# Shaping a minibinder against FliE

The target is the flagellar hook-basal body complex protein FliE: MKIGSIGWFDSIKKIESSNQNQVEKKGKVFEDFYKTAMEMIEQTNTLQKEADQIGLDFAMGKTDNIHNVIIAQEKAGIALQFTVQVHNKVLEAYNEIMRIQL

The starting binder is: DEEESEEEKEERKEKIYSIADELDKISDDIDAEILAISAEGDDEESEEIIEFLLELKKQVEKIIKLLDKAAKELE

Modelled complex:
């Protein structure tokens, strides 16, 4: 299950590179906003990678601790669900903050 | 043209506040999930999920505050 991990990074990186000059003028608020959103994405990716590794270890017989697999998978799924919703609103907000130039 | 009419500034503020309101609803959904898990018990699985949801909620709250600041700068 690989939902949004590559597309989200590309969306954030594209916003950063195409609007870097405007960010310097319009602000610290946008920069803080953007950095907070990137932290959420990194946290979600880390949890997804941890869940994948634990699941792979269990499937390969390296561990028999199904409880850890369930916890990691639940955390990754919950994180993804809410992070996707937040990320969509962050993009909407970014567009509104940057509309002054367009 | 980079000027913005008073009506356009108000529309942008309203949209930013609407986004913040939607994020607040997401924060409420996170609270509801925390409450549901808490009602099931306090075992280690529940505690780890609750701790993660609290952290996620803190990040959402930070974004809401930054949106409020952005709306005030449109004054």
């Amino acid at each position: 299950m690989k939902i949004g991990s590559i597309g989200w990074f590309d969306s954030i990186k594209k916003i950063e590179s195409s609007n870097q000059n405007q960010v310097e003028k319009k602000g610290k608020v946008f920069e803080d906003f953007y950095k907070t959103a990137m932290e959420m994405i990194e946290q979600t990716n880390t949890l997804q990678k941890e869940a994948d590794q634990i699941g792979l270890d269990f499937a390969m017989g390296k561990t028999d601790n199904i409880h850890n697999v369930i916890i990691a998978q639940e955390k990754a799924g919950i994180a993804l669900q809410f992070t996707v919703q937040v990320h969509n609103k962050v993009l909407e907000a970014y567009n509104e903050i940057m509309r002054i130039q367009l | 043209d980079e000027e913005e009419s008073e009506e356009e500034k108000e529309e942008r503020k309203e949209k930013i506040y609407s986004i913040a309101d939607e994020l607040d609803k997401i924060s409420d959904d996170i609270d509801a999930e925390i409450l549901a898990i808490s009602a099931e018990g306090d075992d280690e699985e529940s505690e780890e999920i609750i701790e993660f949801l609290l952290e996620l909620k803190k990040q959402v709250e930070k974004i809401i505050k930054l949106l409020d600041k952005a709306a005030k700068e449109l004054e």

Every structure and every effect on binding here is computed, and none is measured.

## The second helix and the start of the first

We begin with Phe52Trp and Leu67Ile in the binder, a design predicted to bind about as well as the starting one. Both residues sit in the second helix. Tryptophan keeps phenylalanine's contacts with FliE's Gln43 and Leu47 but loses Ala79, while isoleucine meets the target's Phe33 and Ala93 just as leucine does. The starting design remains the incumbent.

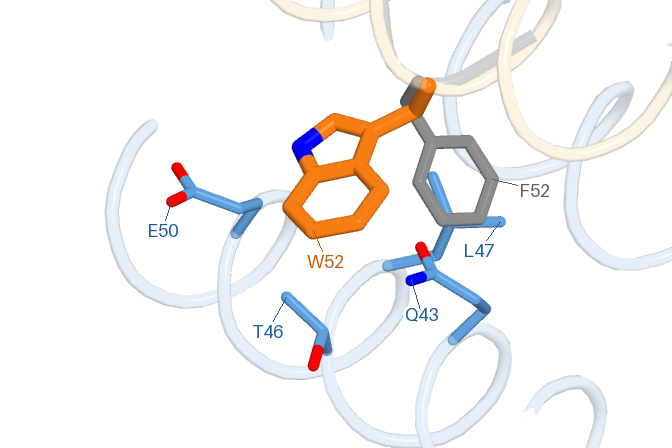
Phe52Trp near FliE's Gln43, Leu47 and Glu50, with the old binder overlaid on the new pose, the old side chain gray, the new one orange and target residues blue. Here and below, any dashes link polar atoms that lie close in one sampled model; only those that persist from model to model count as bonds in the text.

Next come Arg12Ile and Glu73Gln, which are computed to be favorable. In the first helix, Arg12 lies against the target's Arg99 and Ile100. Isoleucine keeps both and adds Glu96, and the binder's Glu8 forms a salt bridge with Arg99. Removing a positive charge beside an arginine plausibly helps, though Gln73, which only grazes FliE's Val29 and Leu102, may contribute. This design becomes the incumbent.

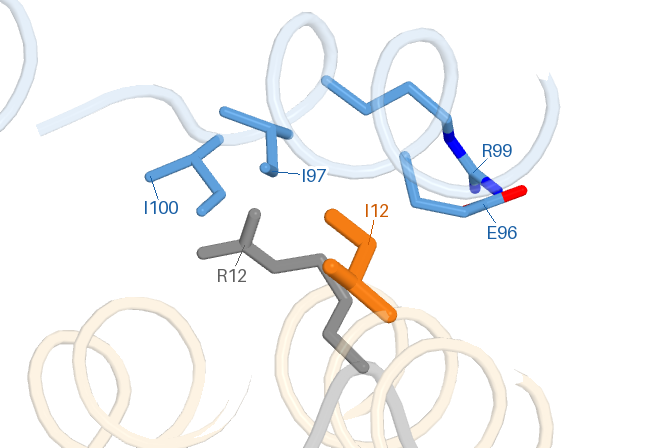
Arg12Ile beside FliE's Glu96, Arg99 and Ile100.

With Glu11Trp and Ile19Arg, the design is predicted to bind worse. Tryptophan rests against the target's Arg99 but gives up glutamate's salt bridge to it. Arg19 gains salt bridges with FliE's Glu92 and Glu96, yet loses isoleucine's contact with Lys89. New charge pairs evidently need not repay what they displace, and we keep neither mutation.

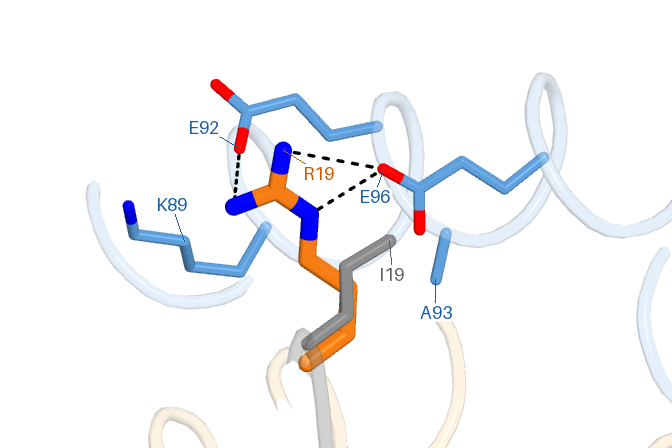
Ile19Arg among FliE's Lys89, Glu92, Ala93 and Glu96.

## Around FliE's Ile71 and Ala79

Glu45Tyr with Phe52Leu is far superior by the score. Glu45 has no lasting partner in the incumbent, whereas tyrosine lies against the target's Ile71 and Glu74. Leu52 leaves FliE's Gln43, keeps Leu47 and Ala79, and reaches Lys75 and Ile78. The smaller, branched side chain may nestle against that helix better than a ring does. We cannot divide the credit, and both mutations enter the new incumbent.

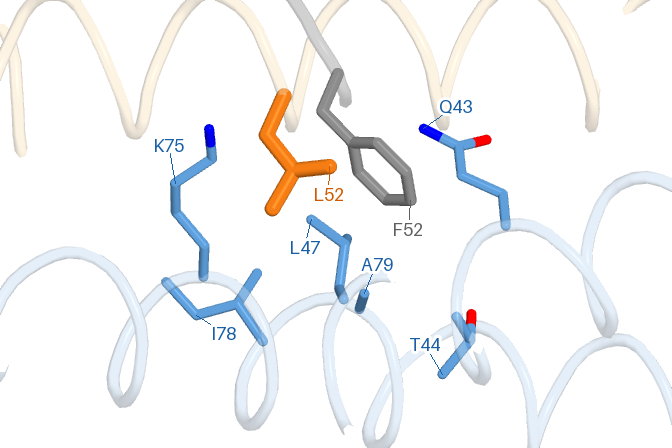
Phe52Leu with FliE's Gln43, Leu47, Lys75, Ile78 and Ala79.

Now take Tyr45Asp and Gln59Asn, which leave predicted binding about the same. Aspartate still touches the target's Ile71 and trades Glu74 for a hydrogen bond with His67. The shorter Asn59 stays against FliE's Met40 but loses the hydrogen bond to Gln43. The gains and losses may offset each other, and the incumbent stays.

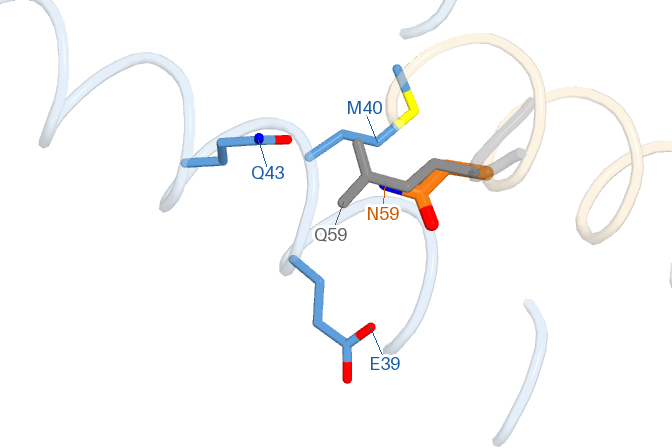
Gln59Asn near FliE's Glu39, Met40 and Gln43.

Leu35Glu and Tyr45Lys are likewise computed to be neutral. Binder position 35 stays clear of the target either way. Lys45 retains tyrosine's contacts with FliE's Ile71 and Glu74 and adds a salt bridge to the latter, without evident benefit. Position 45 seems not to need a ring, but we have no reason to replace it.

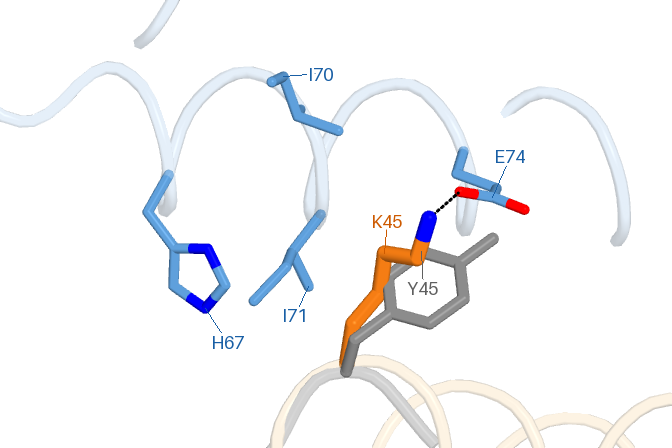
Tyr45Lys beside FliE's His67, Ile71 and Glu74.

## Around FliE's Phe33 and Ile100

The design carrying Leu67Phe and Ala70Glu is inferior by the score. Phe67 meets the same target residues as leucine, Phe33 and Ala93, while Glu70 presses more closely than alanine against Val29. Nearby, the binder's Ile63 loses Phe33 and its Val60 loses Met40. Either a bulky ring or a charge on this nonpolar surface could be disturbing the fit, and both are dropped.

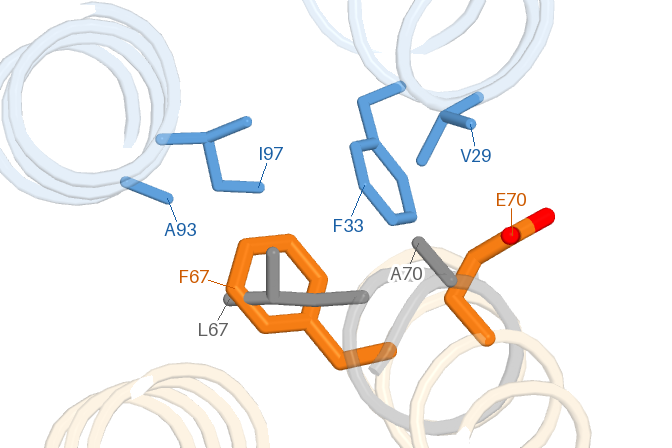
Leu67Phe and Ala70Glu near FliE's Val29, Phe33, Ala93 and Ile97.

For Glu44Ser and Ile63Ala, predicted binding hardly moves. Serine gives up only a glancing contact with the target's Ile71. Alanine at 63 loses FliE's Ala37 but still reaches Phe33 and Thr36, which may be why so small a side chain is tolerated. The incumbent holds.

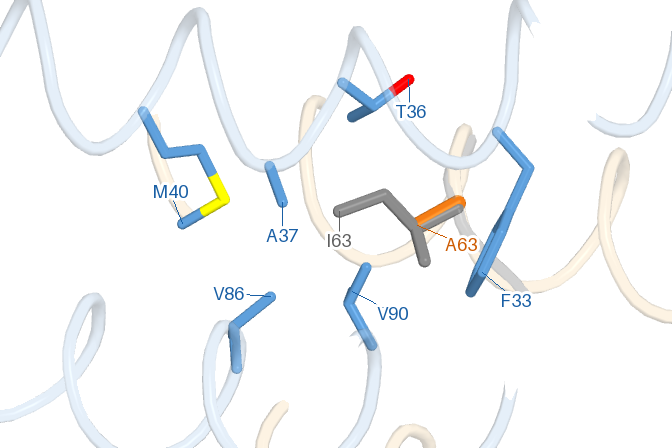
Ile63Ala facing FliE's Phe33, Thr36 and Ala37.

Back in the first helix, Ile12His and Lys13Leu are predicted to bind better. Histidine keeps isoleucine's contacts with the target's Arg99 and Ile100 and makes a hydrogen bond to Glu96. Lys13 has no regular partner, but leucine settles against Ile100. The pair seems to suit this mixed surface, offering a polar group to the acid and a hydrocarbon to the isoleucine. We carry both forward as the new incumbent.

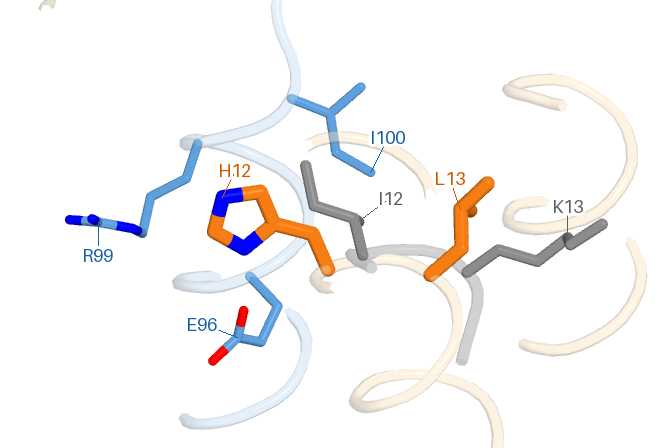
Ile12His and Lys13Leu with FliE's Glu96, Arg99 and Ile100.

Ile16Leu plus Ala70Ile comes out about level by the score. Leu16 adds the target's Ala93 to Glu96 and Ile97, and Ile70 extends beyond Val29 and Phe30 to Phe33 and Ile97. The contacts alone do not explain why this broader coverage brings no gain. Neither mutation is adopted.

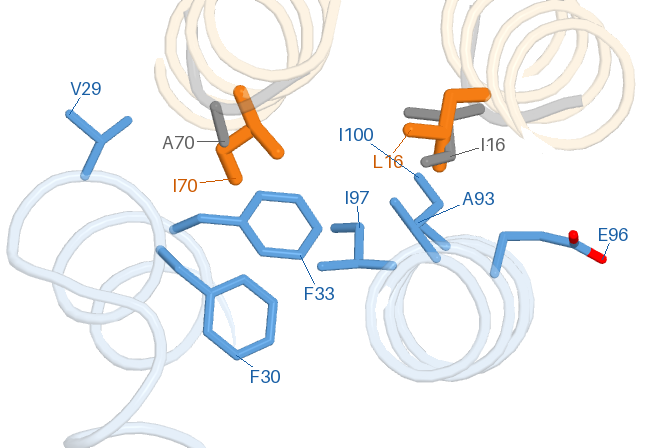
Ile16Leu and Ala70Ile among FliE's Val29, Phe30, Phe33, Ala93, Glu96 and Ile97.

Ile19His together with Leu67Asp is computed to be strongly unfavorable. Histidine, like arginine before it, loses the target's Lys89. Aspartate scarcely reaches FliE's Phe33 and Ala93, where leucine sits snugly. Putting a short, charged side chain against nonpolar residues is a likely cost, although position 19 may share the blame. We retain the incumbent.

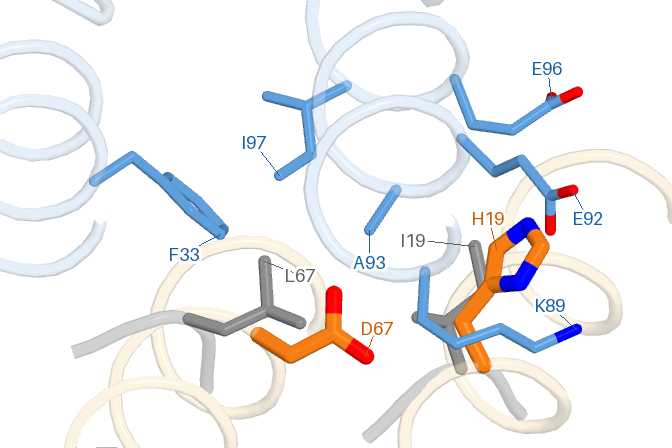
Ile19His and Leu67Asp near FliE's Phe33, Lys89, Glu92 and Ala93.

## The charged and polar edges

Now consider Glu22Met and Glu48Phe, a design predicted to bind far worse. Methionine still touches the target's Lys89 but cannot form glutamate's salt bridge. Phe48 gives up both the salt bridge to FliE's Lys75 and the contact with Ile71, and lies against Glu50 instead. The lost charge pairing probably matters, though we cannot say which site matters more. Both glutamates stay.

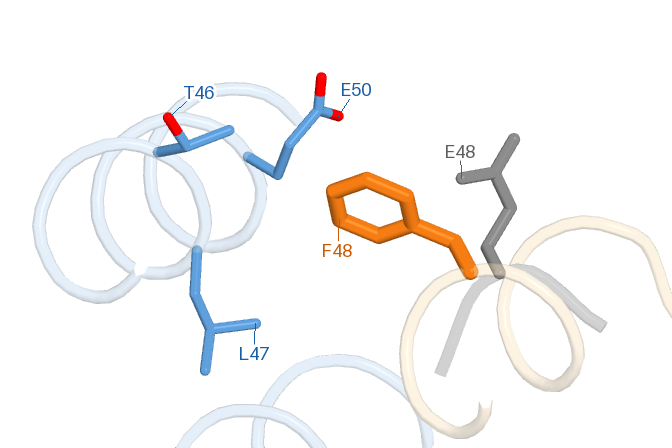
Glu48Phe near FliE's Thr46, Leu47 and Glu50, with the old binder overlaid on the new pose.

Asp1Glu and Gln59Phe are computed to make little difference. The binder's first residue lies in a loop away from the interface. Phe59 exchanges the hydrogen bond to the target's Gln43 for a broader contact across Glu39, Met40 and Gln43, apparently an even trade. The incumbent is unchanged.

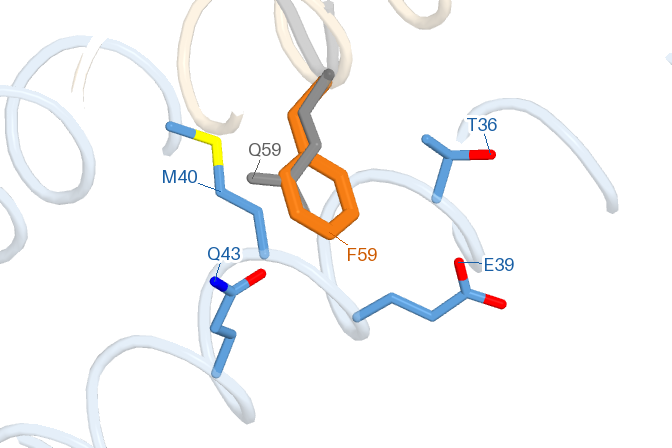
Gln59Phe against FliE's Glu39, Met40 and Gln43.

With Glu33Asp and Glu55Val, the score again stays close to the incumbent's. Asp33 just brushes the target's Phe82, which glutamate does not reliably reach. Val55 loses a hydrogen bond to FliE's Gln43 and only skims that residue. That bond looks dispensable, but nothing here earns a place.

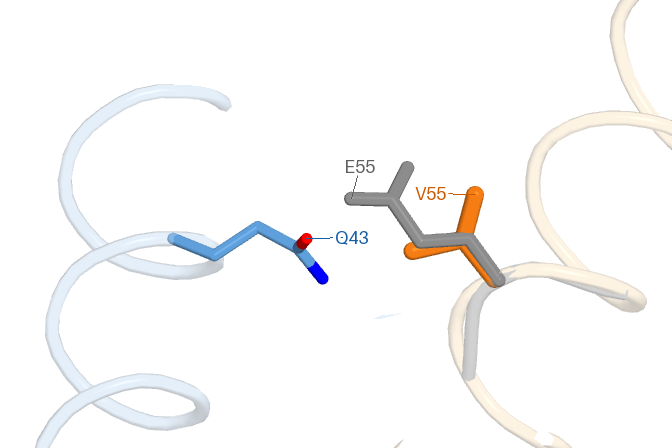
Glu55Val beside FliE's Gln43.

## Along FliE's Phe82 and Ala93

Glu3Gln with Glu33Leu is predicted to bind much as the incumbent does. Binder position 3, in a loop, engages the target in neither form. Leu33 gains FliE's Phe82, a natural nonpolar partner, but the binder's Leu53 loses Ile78, perhaps cancelling the benefit. We set the pair aside.

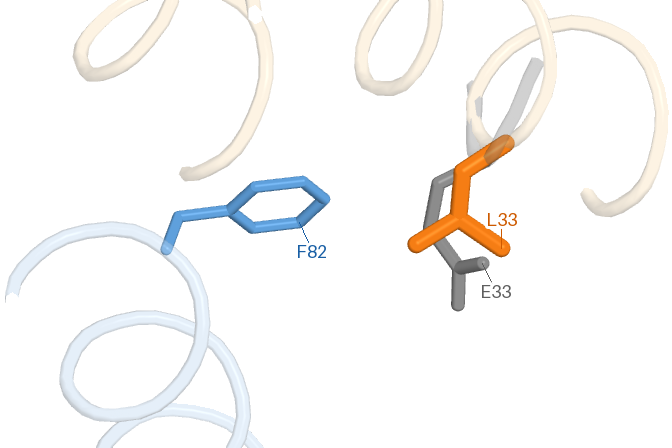
Glu33Leu next to FliE's Phe82.

Ile19Val and Tyr45Leu are neither superior nor inferior by the score. Valine preserves isoleucine's contacts with the target's Lys89, Glu92 and Ala93, consistent with a preference for branched hydrocarbon here. Leu45 touches FliE's Ile71 as well as Glu74, the partner tyrosine holds in the incumbent. Neither mutation is kept.

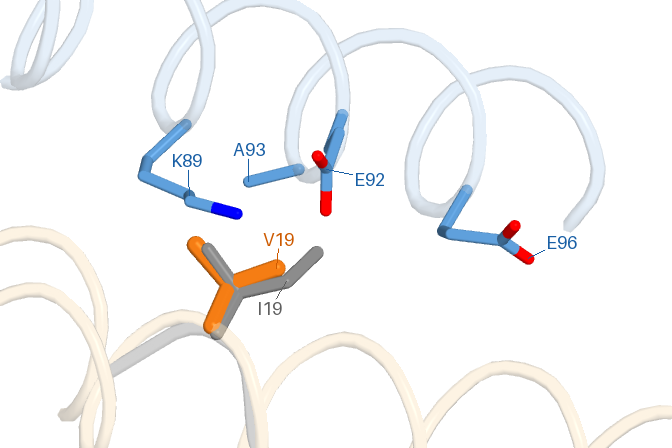
Ile19Val among FliE's Lys89, Glu92, Ala93 and Glu96.

## The whole interface

The best design overall carries Arg12His, Lys13Leu, Glu45Tyr, Phe52Leu and Glu73Gln. It is predicted to bind far better than the starting design, with a confidently modelled interface.

Its sequence is: DEEESEEEKEEHLEKIYSIADELDKISDDIDAEILAISAEGDDEYSEEIIELLLELKKQVEKIIKLLDKAAKQLE

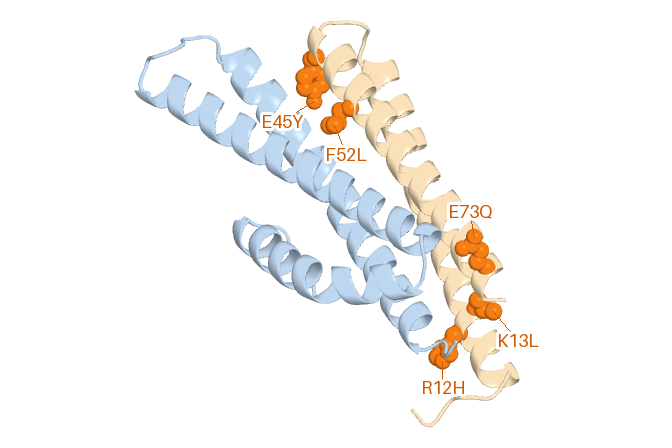
The final complex, with FliE pale blue, the binder pale orange and side chains that differ from the start as orange spheres.

So what does FliE want? The predictions favor a largely aliphatic face across both binder helices. In the first, Ile16, Ile19, Leu23, Ile26 and Ile30 follow the target from Ile97 back to Phe82, and valine also serves at 19. In the second, Ile49, Leu52 and Leu53 gather around FliE's Ile78, while Leu67 meets its Phe33 and Ala93. Leucine at 52 accompanies the largest gain, and position 67 accepts leucine or isoleucine.

At the edges, the predictions favor histidine and leucine at binder positions 12 and 13, facing FliE's Glu96 and Ile100, and glutamates at 22 and 48, paired with its Lys89 and Lys75. Binder positions 45, 55, 59 and 63 appear more forgiving.

Because the mutations come in pairs, the cautions are inferences. The predictions favor avoiding arginine or histidine at binder position 19, aspartate or phenylalanine at 67, glutamate at 70, and nonpolar replacements for the salt-bridging glutamates at 11, 22 and 48.